The target was an Sce7726 family protein from Actinomycetes.

Target sequence: MRMRDIDVRQAMRSTLQHRKENESALILDEFDLCGEVRVDIAVLNGHLCGYELKSASDNLKRLPKQVRYYSAVLDYCNLVVAENHLDEALNMIHDFWGVYIARQTSNGRTFIRKLRNPKSNKSNIDPHALVQLLWRDETIDILTHYGFDRGVRSKTRTTCWDRMVDSFSLPQLRKLVHTQLKTRTNWRCDNLSLSNPDTTPEIEGHTLTCD

Starting minibinder sequence: MSEKSRRIAREVDELVDQYFDDEDGLLLAQAIYSYIVSEEVKELGLEVFREAKKKGSREVLRILFYMLFYADEPLSEEEAKELYEKAKEELRSQ

Backbone model:
């Protein structure tokens, strides 16, 4: 009986969901980082947290790239890994990463055990990677609100992102980006915003978080 | 007694051991929130698990983990409530 990706995801997601019953956390599936990797489960509740899921049926070939992008963007990084991959995966992640072990009962049910807590990554975030979480229109709106929008409306999103990095400190950028993600309307469950392919980039695995 | 039954019994014992060490509540959350739809039944289950841990009742915890993780189908709300009420009665007799 072999643990699958969906088994680990369901176990981890159900664990995270009980914590939000009294809070307004945003929980996202398949959250894109810089167009290069996707975070299996992202949680935004005062901090941007990511969980990389490695089932027994996975391999670890993509993990080095995932570690690089997670560590460049997220406040807290976590690995959720099946026991057969644990020792190898521990050598591939940073010591500030949290670790959870995914185990399977003989009846095929998957459960999660925390091995270690993550440490804060806030001071090590790359501001150029962080701002890429913003859509171009969101970036221009922020720049306009704070008066840094001179000449950006005719420019590429890369230029708009560069202006964000030039205009704000890393702590300010974190707050601006996290606030924008929390208010992004097409994250809401049950709305048609997920079905609009023509107007804005959409992040696959739109949130199941409800207000 | 089958080899499958002996393996399940060992796995249930491991879950009981893990639960005594589980300060973050991850195992409890998986036991309670994966299958229970009403807040009333979730609250009852939380009460029963915490009381079983407080009393060190390994037998009640074995029954709870077996039914919640090794049942062939998810428990209905009525079945889960009945399980928790029986467990509560057993704890009162201890």
């Amino acid at each position: 009986m072999r643990m699958r990706d969906i088994d680990v995801r369901q176990a981890m997601r159900s664990t995270l969901q009980h914590r939000k019953e009294n809070e307004s956390a945003l929980i996202l599936d398949e959250f894109d980082l810089c167009g290069e990797v996707r975070v299996d489960i992202a949680v935004l509740n005062g901090h941007l947290c990511g969980y990389e899921l490695k089932s027994a049926s996975d391999n670890l070939k993509r993990l080095p790239k995932q570690v690089r992008y997670y560590s460049a963007v997220l406040d807290y990084c976590n690995l959720v890994v099946a026991e057969n991959h644990l020792d190898e995966a521990l050598n591939m992640i940073h010591d500030f990463w949290g670790v959870y072990i995914a185990r399977q009962t003989s009846n095929g049910r998957t459960f999660i055990r925390k091995l270690r807590n993550p440490k804060s990554n806030k001071s090590n975030i790359d501001p150029h990677a962080l701002v890429q979480l913003l859509w171009r229109d969101e970036t221009i709106d922020i720049l306009t609100h704070y008066g840094f929008d001179r000449g950006v409306r005719s420019k590429t999103r890369t230029t708009c992102w560069d202006r964000m990095v030039d205009s704000f400190s890393l702590p300010q950028l974190r707050k601006l980006v996290h606030t924008q993600l929390k208010t992004r309307t097409n994250w809401r469950c049950d709305n048609l915003s997920l079905s609009n392919p023509d107007t804005t980039p959409e992040i696959e695995g739109h949130t199941l978080t409800c207000d | 007694m089958s080899e499958k039954s002996r393996r399940i019994a060992r796995e249930v014992d491991e879950l009981v051991d893990q639960y005594f060490d589980d300060e973050d509540g991850l195992l409890l959350a998986q036991a309670i929130y994966s299958y229970i739809v009403s807040e009333e039944v979730k609250e009852l289950g939380l009460e029963v698990f915490r009381e079983a841990k407080k009393k060190g009742s390994r037998e009640v915890l074995r029954i709870l983990f077996y039914m919640l993780f090794y049942a062939d189908e998810p428990l209905s709300e009525e079945e889960a409530k009945e399980l928790y009420e029986k467990a509560k009665e057993e704890l009162r007799s201890q």

All structures and binding effects described here were computed, and none has been tested experimentally.

## Mutant 1

The starting design received p.Glu11Lys/p.Asp24Ala/p.Leu27Gly/p.Ser34Asn. In the binder, Glu11 (helix 1) had hydrogen-bonded to target Ser106, loop residue Asp24 had formed a salt bridge with target Lys114, and Leu27 and Ser34 (helix 2) had made only marginal contact.

Predicted binding was greatly reduced, and the starting design remained the parent sequence. No reliable complex was obtained. Lost acidic contacts or a helix-destabilizing glycine could have been responsible.

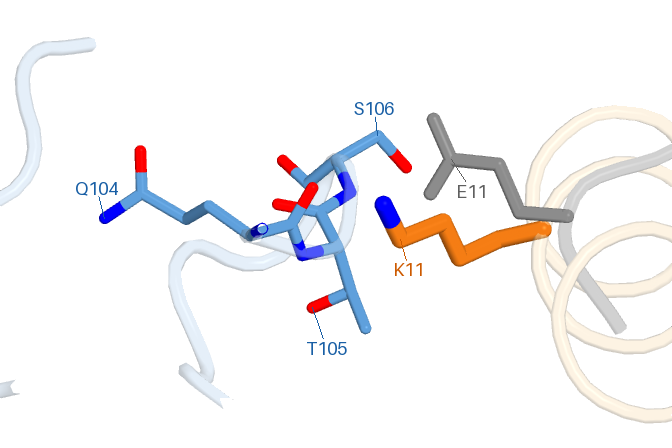
The p.Glu11Lys replacement overlaid on the parent pose, with the old side chain gray, the new one orange, and target Gln104, Thr105 and Ser106 blue. These views use one predicted model apiece and draw its polar contacts as dashes; the discussion ignores those that don't recur across predictions.

## Mutant 2

Before p.Leu26Asp/p.Ala29Ile/p.Tyr70Leu, binder Leu26 (helix 2) lay against target Thr15, Tyr100, Arg113 and Lys114. Binder Ala29 grazed target Thr15 and His18, and binder Tyr70 (helix 4) rested on target Thr105.

The combination was predicted to be beneficial and became the parent sequence. Asp26 formed a salt bridge with target Arg19, Ile29 packed against target His18 and Arg19, and Leu70 preserved the tyrosine's contacts. Better charge and shape matching around target Arg19 probably contributed, although no replacement was tested alone.

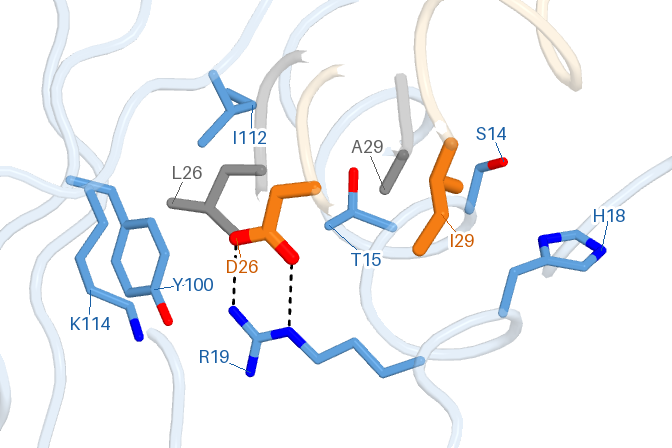
The p.Leu26Asp/p.Ala29Ile replacements with target Thr15, His18, Arg19 and Tyr100.

## Mutant 3

In p.Ile8Leu/p.Leu15Ile/p.Gln18Val/p.Asp26Lys, the affected helix 1 residues had respectively grazed target Ser106 and packed against target Phe111 and Arg113. Binder Asp26 had paired with target Arg19.

This mutant was a much poorer predicted binder and was discarded. It could not be placed with confidence. Lys26 may have been repelled by target Arg19, and the β-branched side chains may have weakened helix 1.

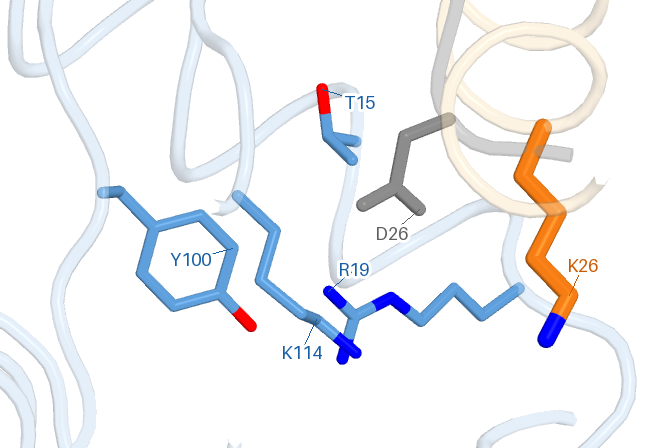
The p.Asp26Lys replacement overlaid on the parent pose, beside target Thr15, Arg19, Tyr100 and Lys114.

## Mutant 4

The p.Leu68Asn/p.Leu70Val replacements altered helix 4. The two leucine backbones had hydrogen-bonded to target Arg109 and Asn107, respectively, and Leu70 had also contacted target Thr105.

A weaker binder was expected, so the parent sequence was kept. Both backbone bonds survived, but the shorter Val70 no longer packed against target Thr105, which may partly explain the decline.

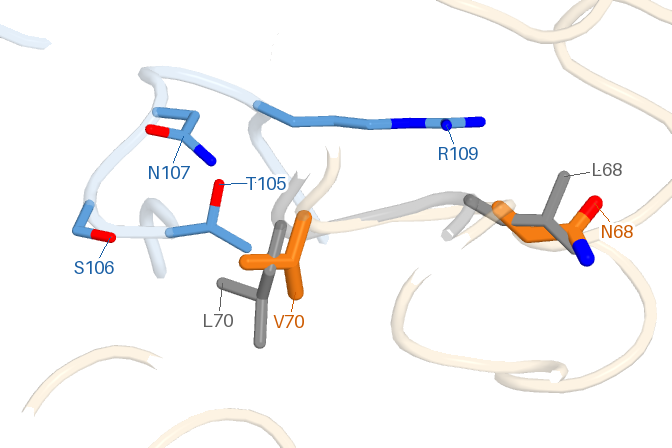
The p.Leu68Asn/p.Leu70Val replacements near target Thr105, Asn107 and Arg109.

## Mutant 5

Helix 2 received p.Ile29Trp/p.Ala31Glu. Ile29 had rested on target His18 and Arg19, while Ala31 had scarcely reached target Arg109.

The pair was predicted to be strongly deleterious and was dropped. Trp29 contacted target His18 but not Arg19, Glu31 gained no salt bridge, and binder Phe69 lost contact with target Phe111. The bulky indole may have shifted how the binder sat.

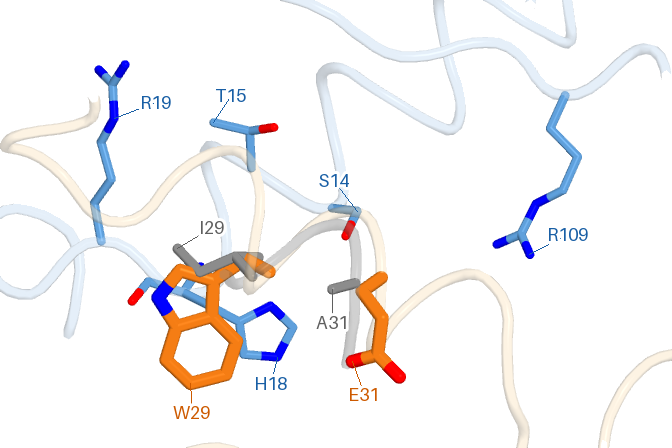
The p.Ile29Trp/p.Ala31Glu replacements with target His18, Arg19 and Arg109.

## Mutant 6

The single replacement p.Leu27Ala shortened a helix 2 side chain that had no persistent target contact in the parent sequence.

Predicted binding was improved, and Ala27 was carried forward. The alanine also lacked stable contacts, but binder Glu14 gained a salt bridge with target Arg113, and binder Glu14 and Gln18 now packed against target Phe111. Removing bulk may have let helix 1 settle against this target strand.

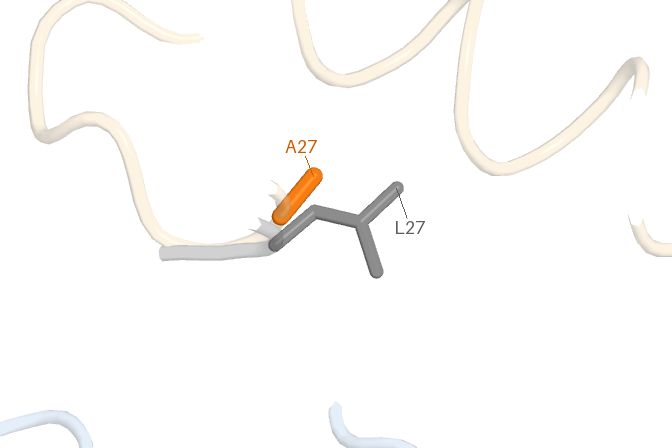
The p.Leu27Ala replacement, with no target residue near enough to be drawn.

## Mutant 7

The next replacements were p.Gln18Tyr/p.Asp21Glu/p.Leu28Ala/p.Ser34Ala. Gln18 had contacted target Phe111 and Arg113, and Ser34 had hydrogen-bonded to target Arg109. Binder Asp21 (helix 1) and Leu28 (helix 2) had no consistent partners.

Together they were predicted to be helpful, and all entered the parent sequence. Tyr18 added packing and a hydrogen bond to the backbone of target Lys114, and the longer binder Glu21 formed a salt bridge with target Arg113. These gains may have outweighed losing the Ser34 hydrogen bond and a salt bridge between binder Asp22 and target Lys114.

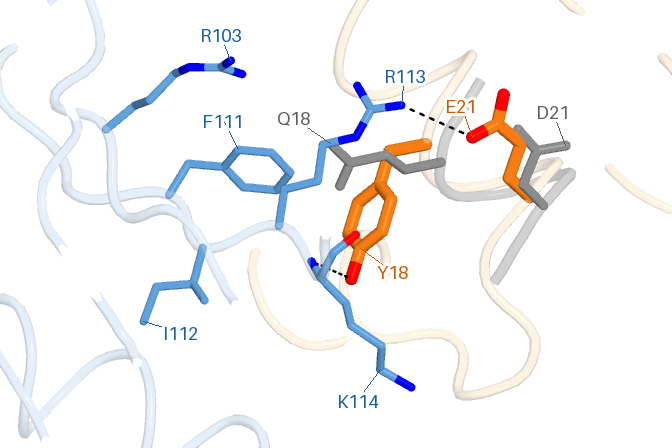
The p.Gln18Tyr/p.Asp21Glu replacements beside target Phe111, Arg113 and Lys114.

## Mutant 8

In p.Tyr18Ser/p.Leu46Lys, the tyrosine had spanned target Phe111, Arg113 and Lys114, whereas binder Leu46 (helix 3) had no lasting target contact.

The mutant was a better predicted binder and replaced the parent sequence. Ser18 touched only target Arg113, but binder Glu14 gained packing against target Arg103 and Arg113, and binder Asp22 again paired with target Lys114. A small residue at position 18 may have made room for these acidic neighbors, though a contribution from Lys46 could not be excluded.

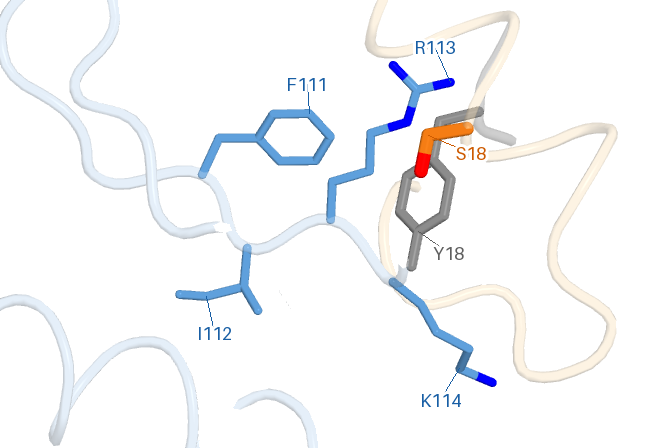
The p.Tyr18Ser replacement with target Phe111, Ile112, Arg113 and Lys114.

## Mutant 9

The p.Ser18Tyr/p.Ile29Arg pair replaced the serine lying against target Arg113 and the isoleucine covering target His18 and Arg19.

Predicted binding was sharply reduced, and neither replacement was retained. Arg29 hydrogen-bonded to the backbone of target His18 but brought positive charge close to target Arg19. Tyr18 regained its hydrogen bond, while binder Glu14 lost some packing and binder Asp22 lost its salt bridge. Repulsion and crowding may both have contributed.

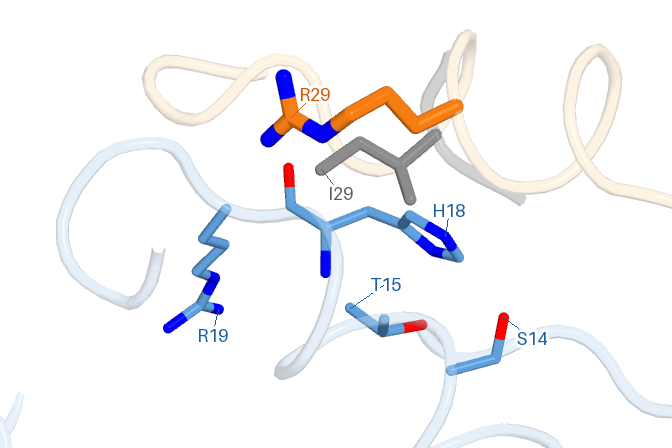
The p.Ile29Arg replacement near target Thr15, His18 and Arg19.

## Mutant 10

Before p.Asp24Trp/p.Leu70Asn, binder Asp24 bridged target Arg19 and Lys114, despite lying near the acidic target Glu21. Binder Leu70 rested on target Thr105.

The pair was predicted to be very harmful and was rejected. Modeling yielded no dependable binding arrangement, plausibly because salt bridges and nonpolar packing were removed together at separate sites.

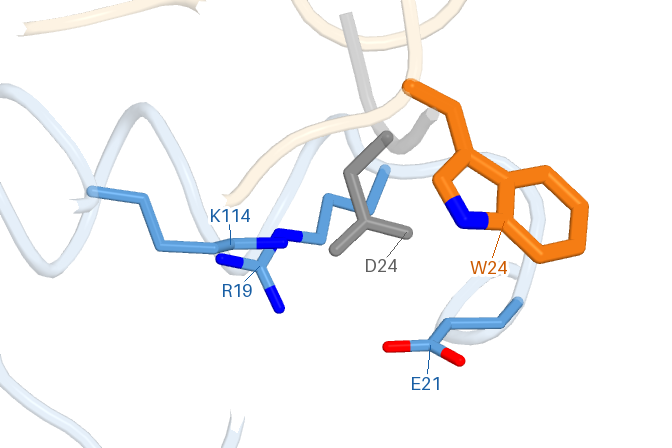
The p.Asp24Trp replacement overlaid on the parent pose, with target Arg19, Glu21 and Lys114.

## Mutant 11

This mutant carried p.Ala27Tyr/p.Ala34Met/p.Leu70Tyr. By this stage Ala27 packed against target Phe111, Ala34 grazed target Arg109, and Leu70 contacted target Thr105.

It was expected to be a much weaker binder and was set aside. Each larger side chain added contacts, but binder Glu11 lost packing against target Thr105, as did binder Glu14 against target Arg103 and Phe111. Bulk at position 27 may have displaced helix 1, consistent with mutant 6.

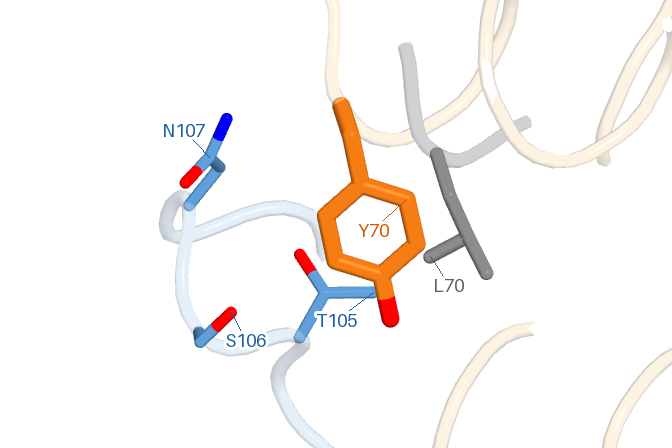
The p.Leu70Tyr replacement beside target Thr105, Ser106 and Asn107.

## Mutant 12

At the end of helix 2, p.Tyr33Asn/p.Ala34Trp replaced a ring resting on target His18 and an alanine just within reach of target Arg109.

A far poorer predicted binder resulted, leaving the parent sequence in place. Asn33 hydrogen-bonded to target His18 and Trp34 packed against target Arg109, while binder Ala71 lost its backbone bond to target Asn107. These contacts did not clearly explain so large a decline.

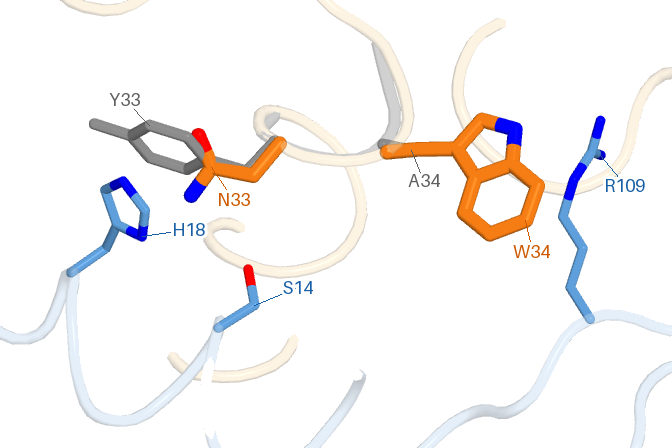
The p.Tyr33Asn/p.Ala34Trp replacements with target Ser14, His18 and Arg109.

## Mutant 13

The p.Glu14Arg replacement reversed the charge of a helix 1 residue that had formed salt bridges with target Arg103 and Arg113 and lain against target Phe111.

This alone was predicted to be highly deleterious, and Glu14 was kept. Arg14 made none of those contacts and sat near the like-charged target Arg103, while binder Ala71 lost its bond to target Asn107. The result suggested that this basic patch favors an acidic partner.

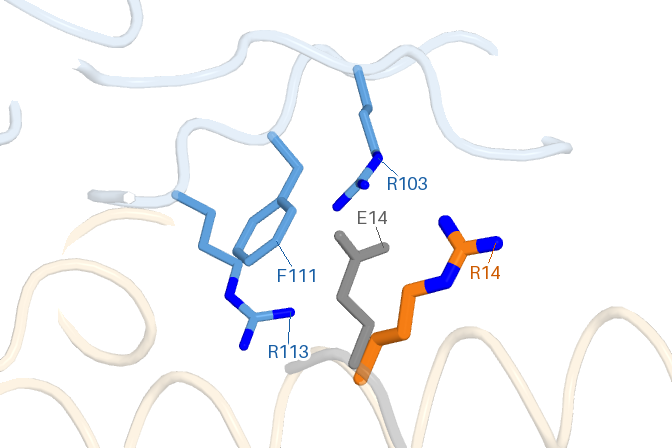
The p.Glu14Arg replacement near target Arg103, Phe111 and Arg113.

## Mutant 14

In p.Glu11Arg/p.Tyr35Met, the glutamate had contacted target Thr105 and hydrogen-bonded to the side chain and backbone of target Ser106. Binder loop residue Tyr35 had only brushed target Arg109.

Predicted binding was severely reduced, and the mutant was not adopted. No well-defined complex emerged. As in mutant 1, a basic residue at position 11 probably could not replace the carboxylate as a hydrogen-bond acceptor, although neither mutant isolated this effect.

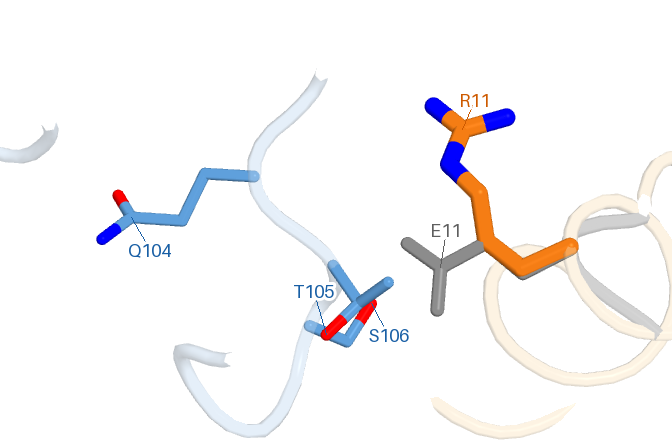
The p.Glu11Arg replacement overlaid on the parent pose, beside target Gln104, Thr105 and Ser106.

## Mutant 15

Helix 4 received p.Phe69Glu. The phenylalanine had packed against target Thr105, Arg109 and Phe111, and its backbone had hydrogen-bonded to target Asn107 and Arg109.

The replacement was predicted to be very harmful and was discarded. The binder's position became uncertain, probably because a charged side chain could not supply the ring's nonpolar packing, even with an arginine nearby.

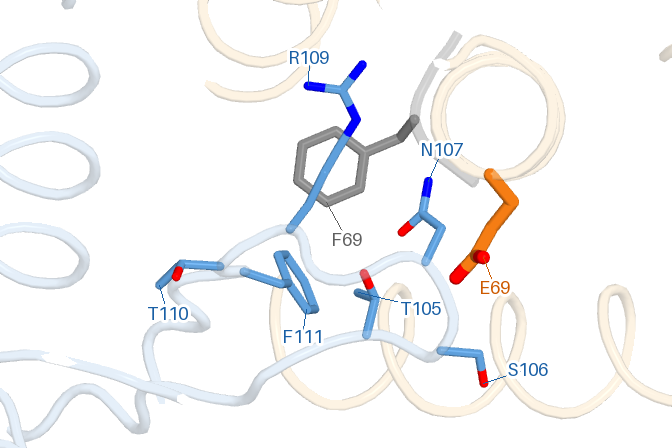
The p.Phe69Glu replacement overlaid on the parent pose, with target Thr105, Asn107, Arg109 and Phe111.

## Final design and target preferences

Mutant 8 was the best design overall and a far better predicted binder than the start. It carried p.Gln18Ser/p.Asp21Glu/p.Leu26Asp/p.Leu27Ala/p.Leu28Ala/p.Ala29Ile/p.Ser34Ala/p.Leu46Lys/p.Tyr70Leu, and its interface was modeled with confidence.

Final sequence: MSEKSRRIAREVDELVDSYFEDEDGDAAIQAIYAYIVSEEVKELGKEVFREAKKKGSREVLRILFYMLFLADEPLSEEEAKELYEKAKEELRSQ

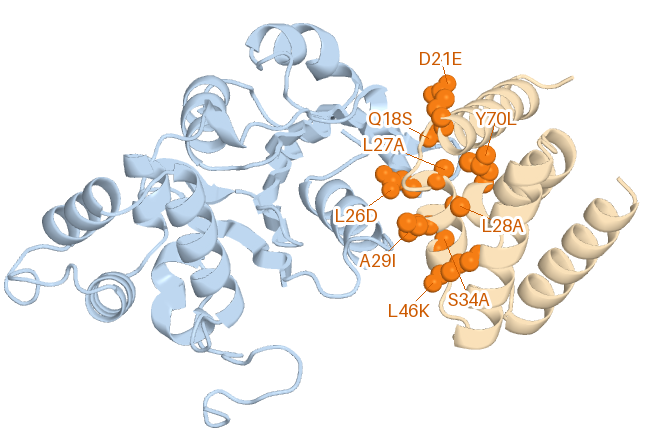
The whole final complex, with the target pale blue, the binder pale orange, and side chains differing from the start as orange spheres.

The predictions favored acidic binder residues facing the target's basic surface: Glu14 at target Arg103 and Arg113, Glu21 at target Arg113, and Asp22, Asp24 and Asp26 around target Lys114 and Arg19. Binder Glu11 hydrogen-bonded to target Ser106, and the backbone of binder positions 69 to 71 held target Asn107.

Packing was carried by binder Phe69, Leu15, Ala27 and Gln30 around target Phe111, with Gln30 also bonding to the backbone of target Ile112. The favored designs placed binder Leu70 on target Thr105 and binder Ile29 and Tyr33 on target His18, and had small side chains at binder positions 27, 34 and, less certainly, 18.

The predictions argued against positive charge at binder positions 11, 14, 26 and 29, glutamate at 69, and large aromatic residues at 27, 29 and 34, even where these added contacts. Only positions 14, 27 and 69 were tested singly, so the other preferences remain more tentative.